# Swap by swap: a minibinder for a Serratia regulator domain

The target is the transcriptional regulator Rv0078-like C-terminal domain-containing protein from Serratia.

Target sequence: MAVVQEIDAEMDARLAAISASAPDEWSAFAGRCRAYLAMTIEPQVQRILLRDSPSVLGAEHLQASRLQCIASMTNMLQKLMEQRTIATTAPEVLAHLINGGLMDAALWIANQQDEKTALEQALAGLTLLLNGLRPTAA

Starting binder: SSPVHREFLSLMRAIENGELTDAELKLAALQFMPRVLFMEPDDDESEEEAAEAAEQAVRDLKELLDAVDEELERRARQ

Here is the predicted structure of the unmutated complex.
């Protein structure tokens, strides 16, 4: 059995499931967040994240990439706010908070001995935080 | 080409040219994953064009992770 092929199939399945299993834009957004965290336990990603390196302030071209991801999240959050699916706030600030939290959680998961349990705990916490964005029910 | 694909090409060039530290290689992987996961279609794209761009972005992510993984492994052996 080719381990590389099995890893590729799981990554493809996770990415495809985001679109196929999402009944609405909120579920799709939350699914993207969950998929990001789930990818941290893929063996290849873990090898990358577990290498010793100092903490970095990004290089200029990596900063541009981060800002483009923030812009995409901002657009998605703005649409959800316009639809009243989530509470209204400054969407770019919210995107920074979500992106920062996801990146920190990914690094935290990678440094745990039991990465599957760590992922489960991180997903539960993410669910609580994201549910906080939903409007208060009347 | 999509903005995500152009970014992929820029990152691959930086890796090939040895322009990234170990920490920057790790950060490139961490930041490109959400670039793909949160990508949006361009305003003028048909559904078919958007699907093709998304499939390309998934291939780009796999290639970027391979390149980062291989480069970090190469450096660890030196």
């Amino acid at each position: 059995m080719a381990v590389v092929q099995e890893i590729d199939a799981e990554m493809d399945a996770r990415l495809a499931a985001i679109s196929a299993s999402a009944p609405d834009e909120w579920s799709a957004f939350a699914g993207r967040c969950r998929a990001y965290l789930a990818m941290t336990i893929e063996p290849q990603v873990q090898r990358i994240l577990l290498r010793d390196s100092p903490s970095v302030l990004g290089a200029e071209h990596l900063q541009a990439s981060r800002l483009q991801c923030i812009a995409s999240m901002t657009n998605m959050l703005q649409k959800l706010m316009e639809q009243r699916t989530i509470a209204t706030t400054a969407p770019e600030v919210l995107a920074h908070l979500i992106n920062g939290g996801l990146m920190d959680a990914a690094l935290w998961i990678a440094n745990q001995q039991d990465e599957k349990t760590a992922l489960e705990q991180a997903l539960a916490g993410l669910t609580l935080l994201l549910n906080g964005l939903r409007p208060t029910a009347a | 080409s999509s903005p995500v694909h152009r970014e992929f090409l820029s990152l691959m060039r930086a890796i090939e040219n040895g322009e990234l530290t170990d920490a920057e290689l790790k950060l490139a992987a961490l930041q490109f994953m959400p670039r793909v996961l949160f990508m949006e279609p361009d305003d003028d794209e048909s559904e078919e064009e958007a699907a093709e761009a998304a499939e390309q972005a998934v291939r780009d992510l796999k290639e970027l992770l391979d390149a980062v993984d291989e480069e970090l492994e190469r450096r660890a052996r030196q």

All structures and outcomes here are computed predictions, and none has been confirmed by experiment.

## The binder's second helix and its neighbors

Round 1. Suppose E7K/L11E/R35F goes into the starting binder, our first reference. What happens to its predicted binding?

Result: Probably little change. In the binder's first helix, K7 gives up the hydrogen bond E7 makes to the target's S65, and position 11 hardly participates either way. In the second helix, F35 keeps arginine's contact with the target's Q68 but loses C69. The reference stays.

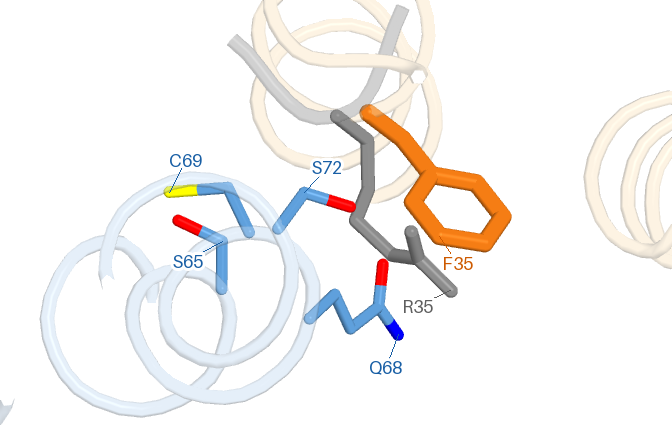
R35F near the target's S65, Q68 and C69, with the old side chain in gray, the new one in orange and target residues in blue. Only one of the repeated predictions is pictured each time, with dashes for its possible hydrogen bonds; the text goes by what most predictions agree on, which may be fewer bonds.

Round 2. Is the L27M/R35K variant predicted to bind more tightly than the reference?

Result: Yes, it is. Flexible M27 stays against the target's L62 and trades V56 for L57, while K35 only grazes the target's Q68 and C69. Methionine may fit this hydrophobic patch better, but several contacts elsewhere disappear and the gain has no clear explanation. Both swaps enter the reference.

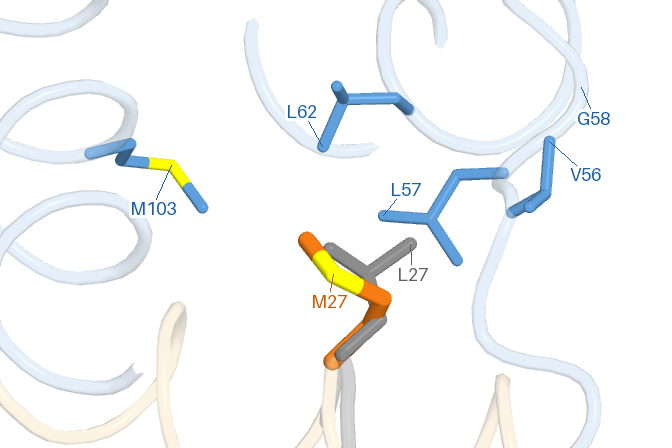
L27M among the target's V56, L57, G58, L62 and M103.

Round 3. Does K26Q/V58A/D69E hold on to the target more tightly in the model?

Result: Seemingly yes. K26 hydrogen-bonds to the target's S53 and R51 backbone, whereas Q26 rests on I48 and bonds to its backbone. In the binder's third helix, the longer E69 keeps a salt bridge to the target's R47, loses one to R51 and adds a hydrogen bond to Q44. Position 58 shifts from the target's L15 to D12. Removing a positive charge near the target's arginines may help, though no swap is tested alone. All three carry forward.

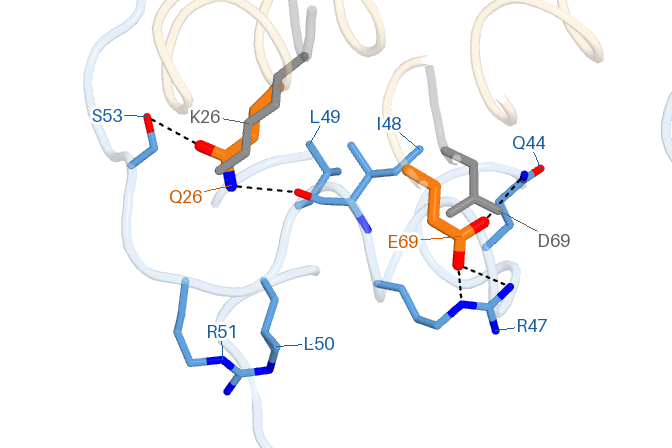
D69E and K26Q beside the target's Q44, R47, I48, R51 and S53.

Round 4. Claim: V36P/F38S/L65I is a better predicted binder than the reference. Agree or disagree?

Result: Disagree; it fares far worse, and the model cannot place it on the target with confidence. In the reference, V36 touches the target's L15, L65 lies on I48, and F38 sits among F29, R32, C33, M73 and M76. Serine would leave that pocket mostly empty, and proline could distort the second helix, so either might be responsible. The swaps are dropped.

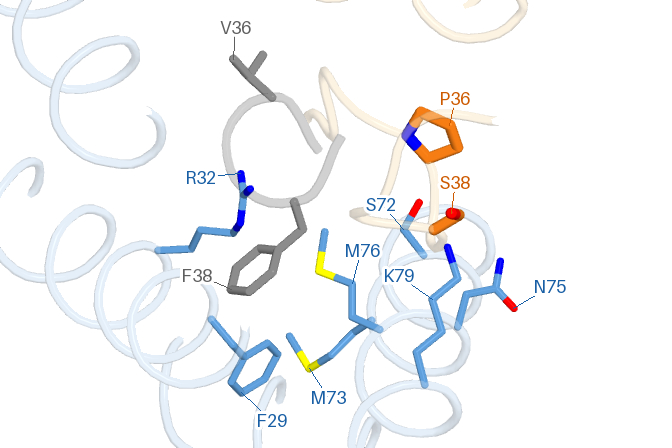
F38S and V36P, with the variant laid onto the earlier design's pose, near the target's F29, R32, M73 and M76.

Round 5. Compare Q26I/K35M with the reference: which is expected to bind more tightly?

Result: The reference. I26 touches the target's L49 and R51, but its side chain cannot reproduce glutamine's hydrogen bond to the I48 backbone. M35 likewise replaces a hydrogen bond to the target's Q68 with packing against S65 and Q68. Losing both polar links plausibly costs more than the packing returns, and neither swap is kept.

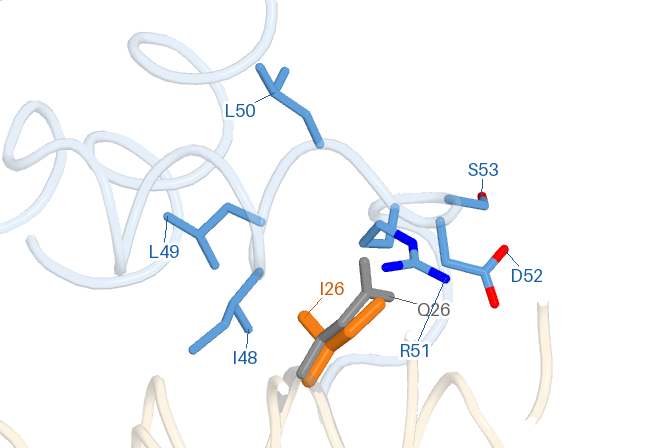
Q26I beside the target's I48, L49, R51 and S53.

Round 6. Suppose the binder receives E24L/L30F/V36L. How does its modelled binding respond?

Result: It probably weakens a great deal. L30 lies against the target's Y36, M103 and L107, and its backbone hydrogen-bonds to Y36. F30 loses all of this and meets L49 and A106 instead, suggesting that the ring is too bulky to sit the same way. The binder's L24 loses glutamate's faint contacts, and its L36 still touches the target's L15. Position 30 is the leading suspect, though unproven. The reference stands.

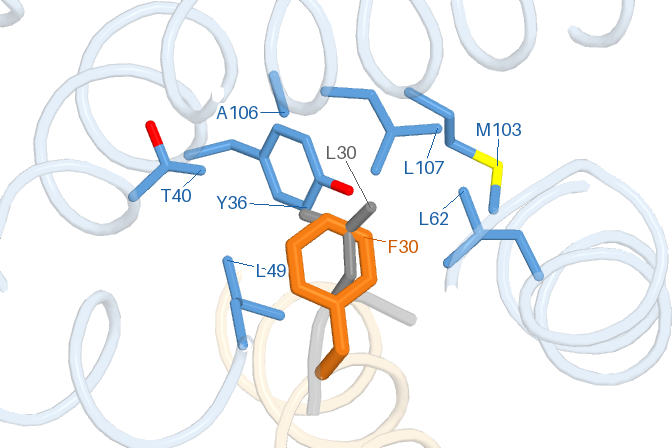
L30F among the target's Y36, L49, M103, A106 and L107.

## The third helix

Round 7. Is A58P predicted to bind more tightly than the reference?

Result: No, binding looks essentially unchanged. A58 touches the target's D12, while P58 touches L15, which the binder's L37 lets go of. Proline often disrupts helices, but here it seems merely to reshuffle contacts. Alanine stays.

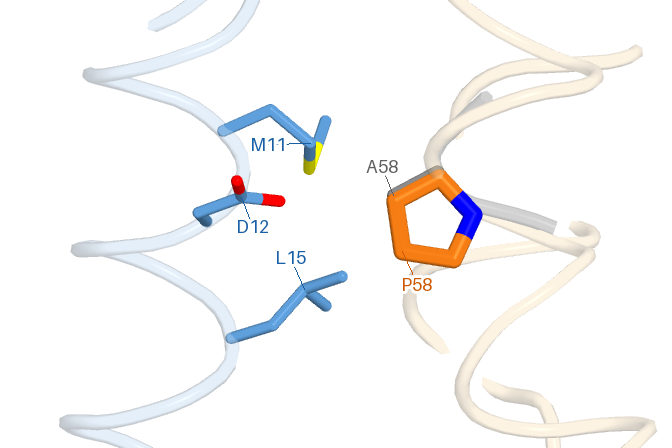
A58P next to the target's M11, D12 and L15.

Round 8. Does L65T grip the target more firmly in the model?

Result: Seemingly not; its grip loosens. L65 covers the target's hydrophobic I48, whereas the smaller, polar threonine touches Q44 instead. A new salt bridge from the binder's D22 to the target's R51 does not make up the difference. This lone swap suggests that nonpolar contact with I48 matters, and leucine remains.

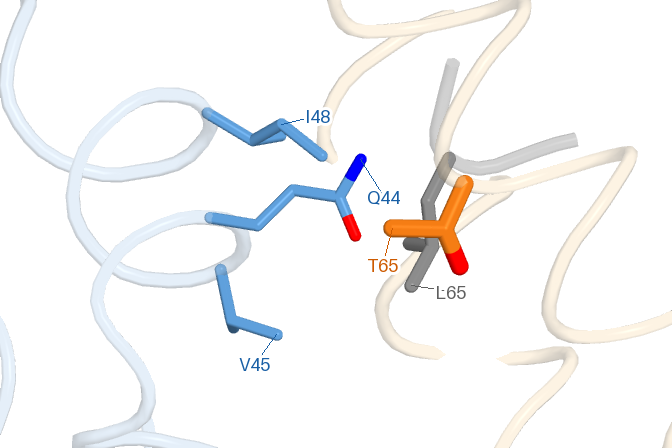
L65T beside the target's Q44, V45 and I48.

## The end of the second helix and the following loop

Round 9. Claim: P34M improves predicted binding over the reference. Agree or disagree?

Result: Agree, it improves. Proline reaches only the target's Y36 and C69. Methionine keeps both and extends to N99, L102 and M103, apparently filling space that proline leaves open. It also restores a backbone NH, which may steady the binder's helix. The gain belongs to this single swap, which joins the reference.

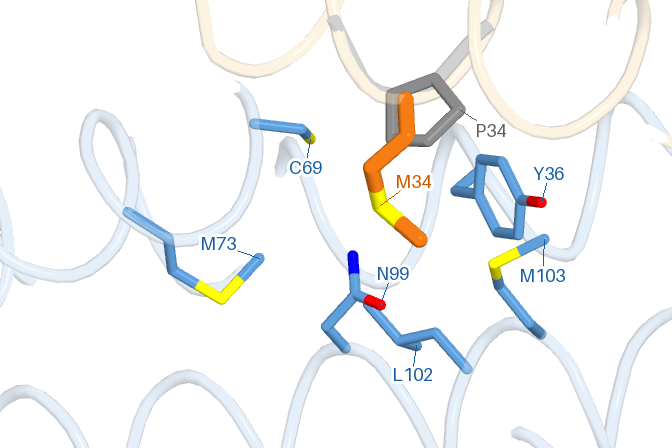
P34M among the target's Y36, C69, N99, L102 and M103.

Round 10. Between S10A/E40Q/S46T and the reference, which has the stronger computed binding?

Result: Neither; they look equivalent. Binder positions 10 and 46 make no lasting contact before or after. In the loop, Q40 still lies on the target's M76 but loses glutamate's salt bridge to K79, so that charge pair seems dispensable. Nothing is carried forward.

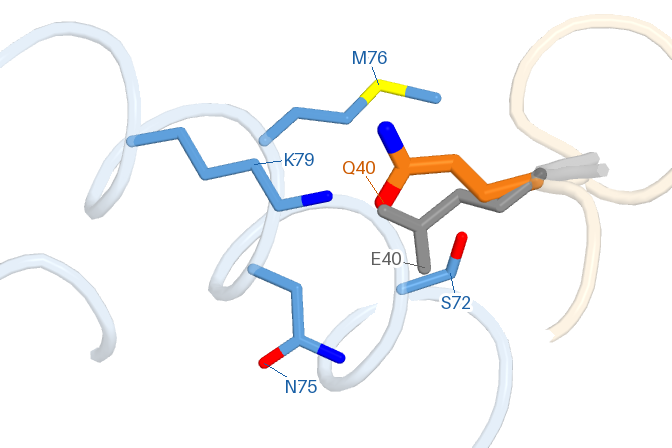
E40Q near the target's S72, N75, M76 and K79.

Round 11. Suppose F38M/L65G is introduced. What happens to predicted binding?

Result: It probably weakens. M38 keeps the target's R32, C33, M73 and M76 and gains a backbone hydrogen bond to S72, but no longer reaches F29 or L102. G65, with no side chain, barely brushes the target's I48 and may also loosen the third helix. Both swaps thin out hydrophobic packing, so the blame cannot be divided. The reference holds.

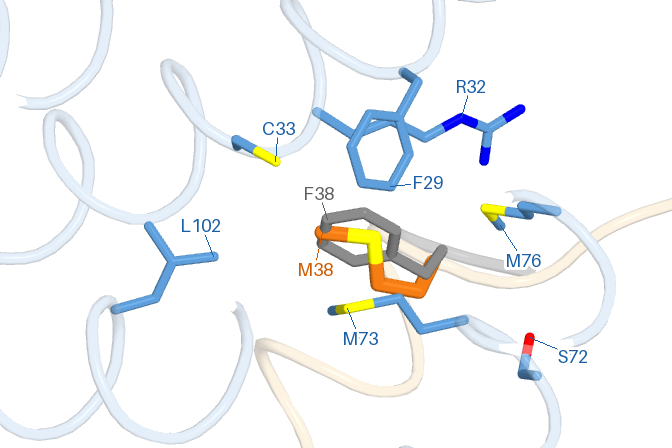
F38M among the target's F29, R32, C33, M73, M76 and L102.

Round 12. Is D42Q expected to bind more tightly than the reference?

Result: No, binding is essentially the same. Neither aspartate nor glutamine at this binder loop position stays in touch with the target, which probably explains why removing the charge matters so little. D42 is retained.

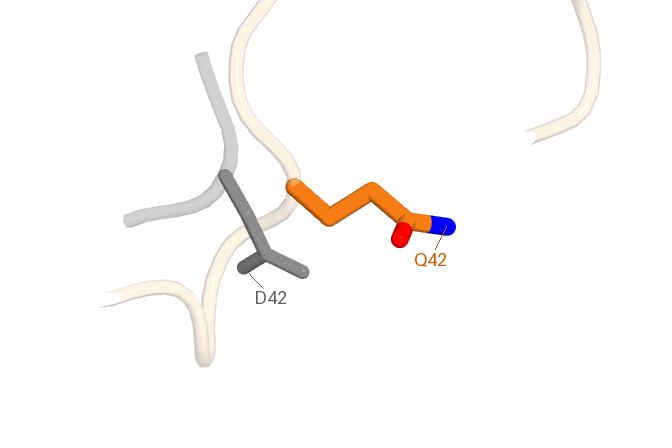
D42Q, with no target residue close enough to be drawn.

## Across the second and third helices

Round 13. Does Q26Y/L61Y hold the target more tightly in the prediction?

Result: Seemingly not; its grip stays similar. Y26 exchanges glutamine's hydrogen bonds to the target's I48 backbone and S53 for one to R51, which it also leans against. Y61 keeps leucine's contact with the target's M11 and adds M39. Unlike isoleucine, tyrosine preserves a polar link from position 26, which may be why it is tolerated. The reference is unchanged.

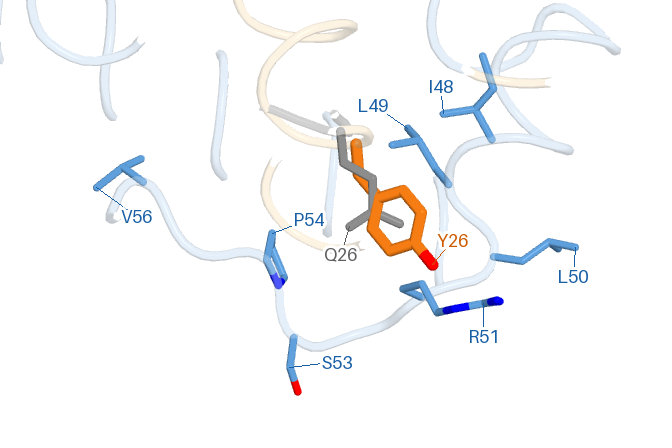
Q26Y beside the target's I48, R51, S53 and P54.

Round 14. Claim: F8H/E40Q/A58P beats the reference in predicted binding. Agree or disagree?

Result: Agree, it comes out ahead. P58 adds the target's D8 to alanine's contacts with M11 and D12, and the binder's L37 also gains M11. Q40 again keeps the target's M76 and loses K79, while binder position 8 has no stable contact either way. A58P and E40Q each appeared in an earlier neutral round, so the gain may depend on the combination, on M34 or on an indirect effect of H8. The contacts do not settle it. All three enter the reference.

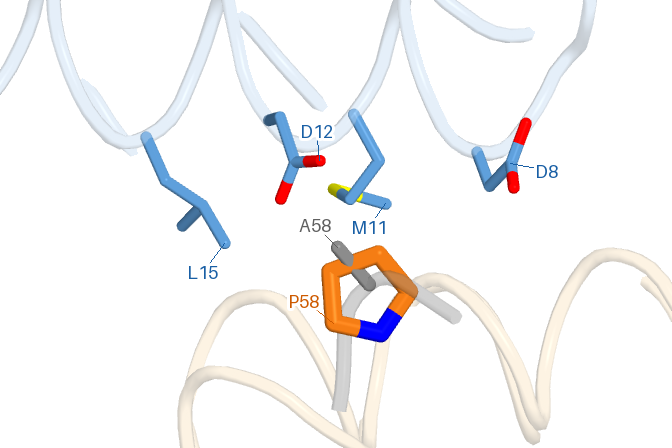
A58P next to the target's D8, M11, D12 and L15.

Round 15. Compare E19D/L30M/F38Q with the reference: which is predicted to bind more tightly?

Result: The reference. Polar Q38 retains only the target's M73 from phenylalanine's largely hydrophobic pocket. M30 preserves leucine's contacts and adds the target's M103, and binder position 19 just skims H61 in both designs. The vacated pocket is the likeliest cause, and the swaps are discarded.

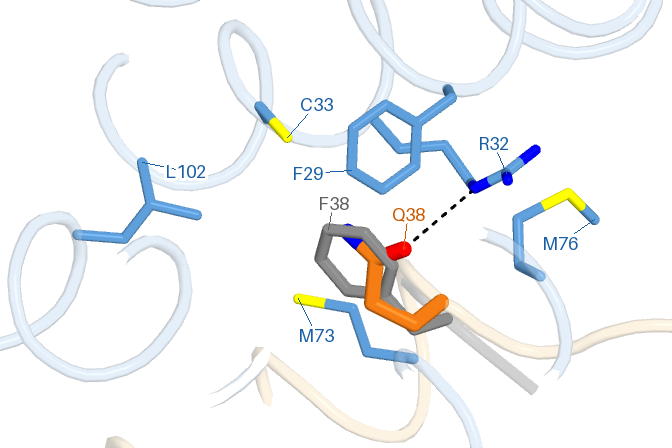
F38Q among the target's F29, R32, C33, M73, M76 and L102.

Round 16. Suppose the binder takes on D22Q/K35E/L65V. What becomes of its modelled binding?

Result: Probably very little changes. V65 keeps leucine's contacts with the target's I7 and I48 and adds Q44. Valine is about threonine's size, which hints that nonpolar character counts for more than length here. E35 reverses a charge and moves its hydrogen bond from the target's Q68 to S65, while Q22 only grazes R51 and D52. The reference stays.

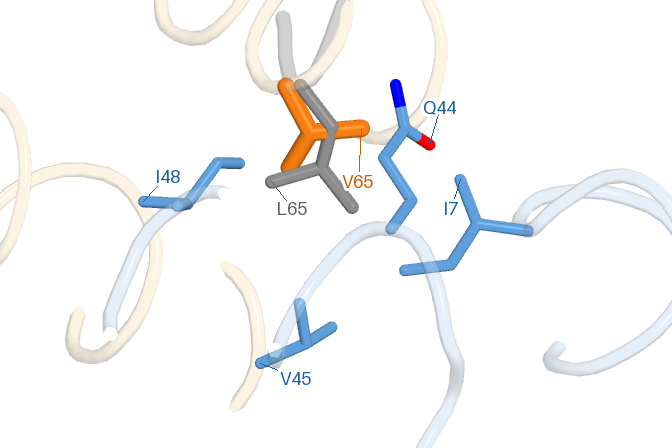
L65V beside the target's I7, Q44, V45 and I48.

Round 17. Is M34Q predicted to bind more tightly than the reference?

Result: No, the two look about equal. Q34 still rests on the target's Y36 and loses methionine's packing with C69, L102 and M103, but it hydrogen-bonds to N99. The polar bond may offset the lost packing, so this site seems to accept a long side chain of either kind. Methionine stays.

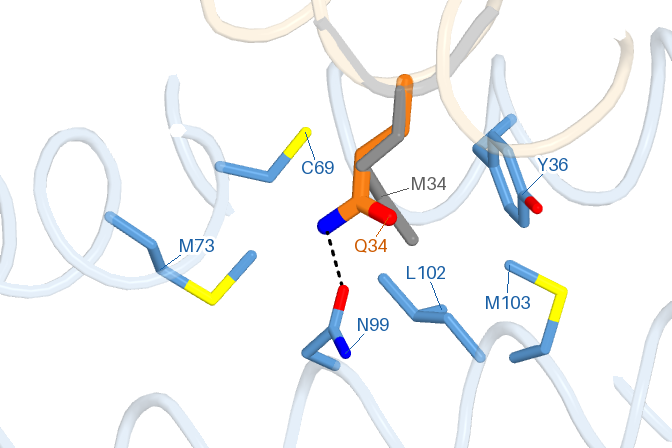
M34Q among the target's Y36, C69, N99, L102 and M103.

## What this target wants

The best design is the reference from round 14, which differs from the start by F8H/K26Q/L27M/P34M/R35K/E40Q/V58P/D69E. It is predicted to bind far better than the starting binder, with a confidently modelled interface.

Final binder: SSPVHREHLSLMRAIENGELTDAELQMAALQFMMKVLFMQPDDDESEEEAAEAAEQAPRDLKELLDAVEEELERRARQ

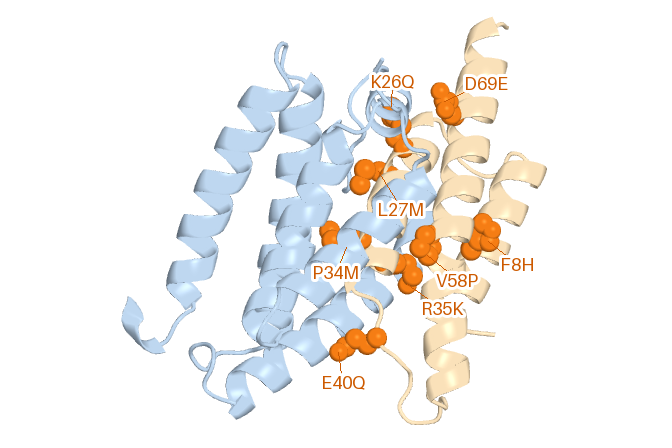
The final complex, with the target in pale blue, the binder in pale orange and the side chains that differ from the start as orange spheres.

The predictions favor a largely hydrophobic second helix, with the binder's M27, L30, M33, M34, L37 and F38 carrying the middle of the interface. Keep phenylalanine at 38, in the pocket by the target's F29, M73 and M76: every variant replacing it fares worse, although each also contains other swaps. Leucine is the safest choice at 30. Position 34 does better with methionine than with proline, and glutamine, which also reaches the target's N99, matches methionine.

Around the target's I48, the predictions favor a nonpolar residue at binder position 65, such as leucine or valine, and a hydrogen-bonding one at 26, such as glutamine or tyrosine. Glutamate at 69 suits the target's Q44 and R47. Binder positions 35, 40 and 42 appear relaxed about charge.

Avoid threonine or glycine at binder position 65 and smaller or polar residues at 38. Be wary, too, of an aromatic ring at 30 and of replacing V36, since those changes appear only in variants with far weaker predicted binding.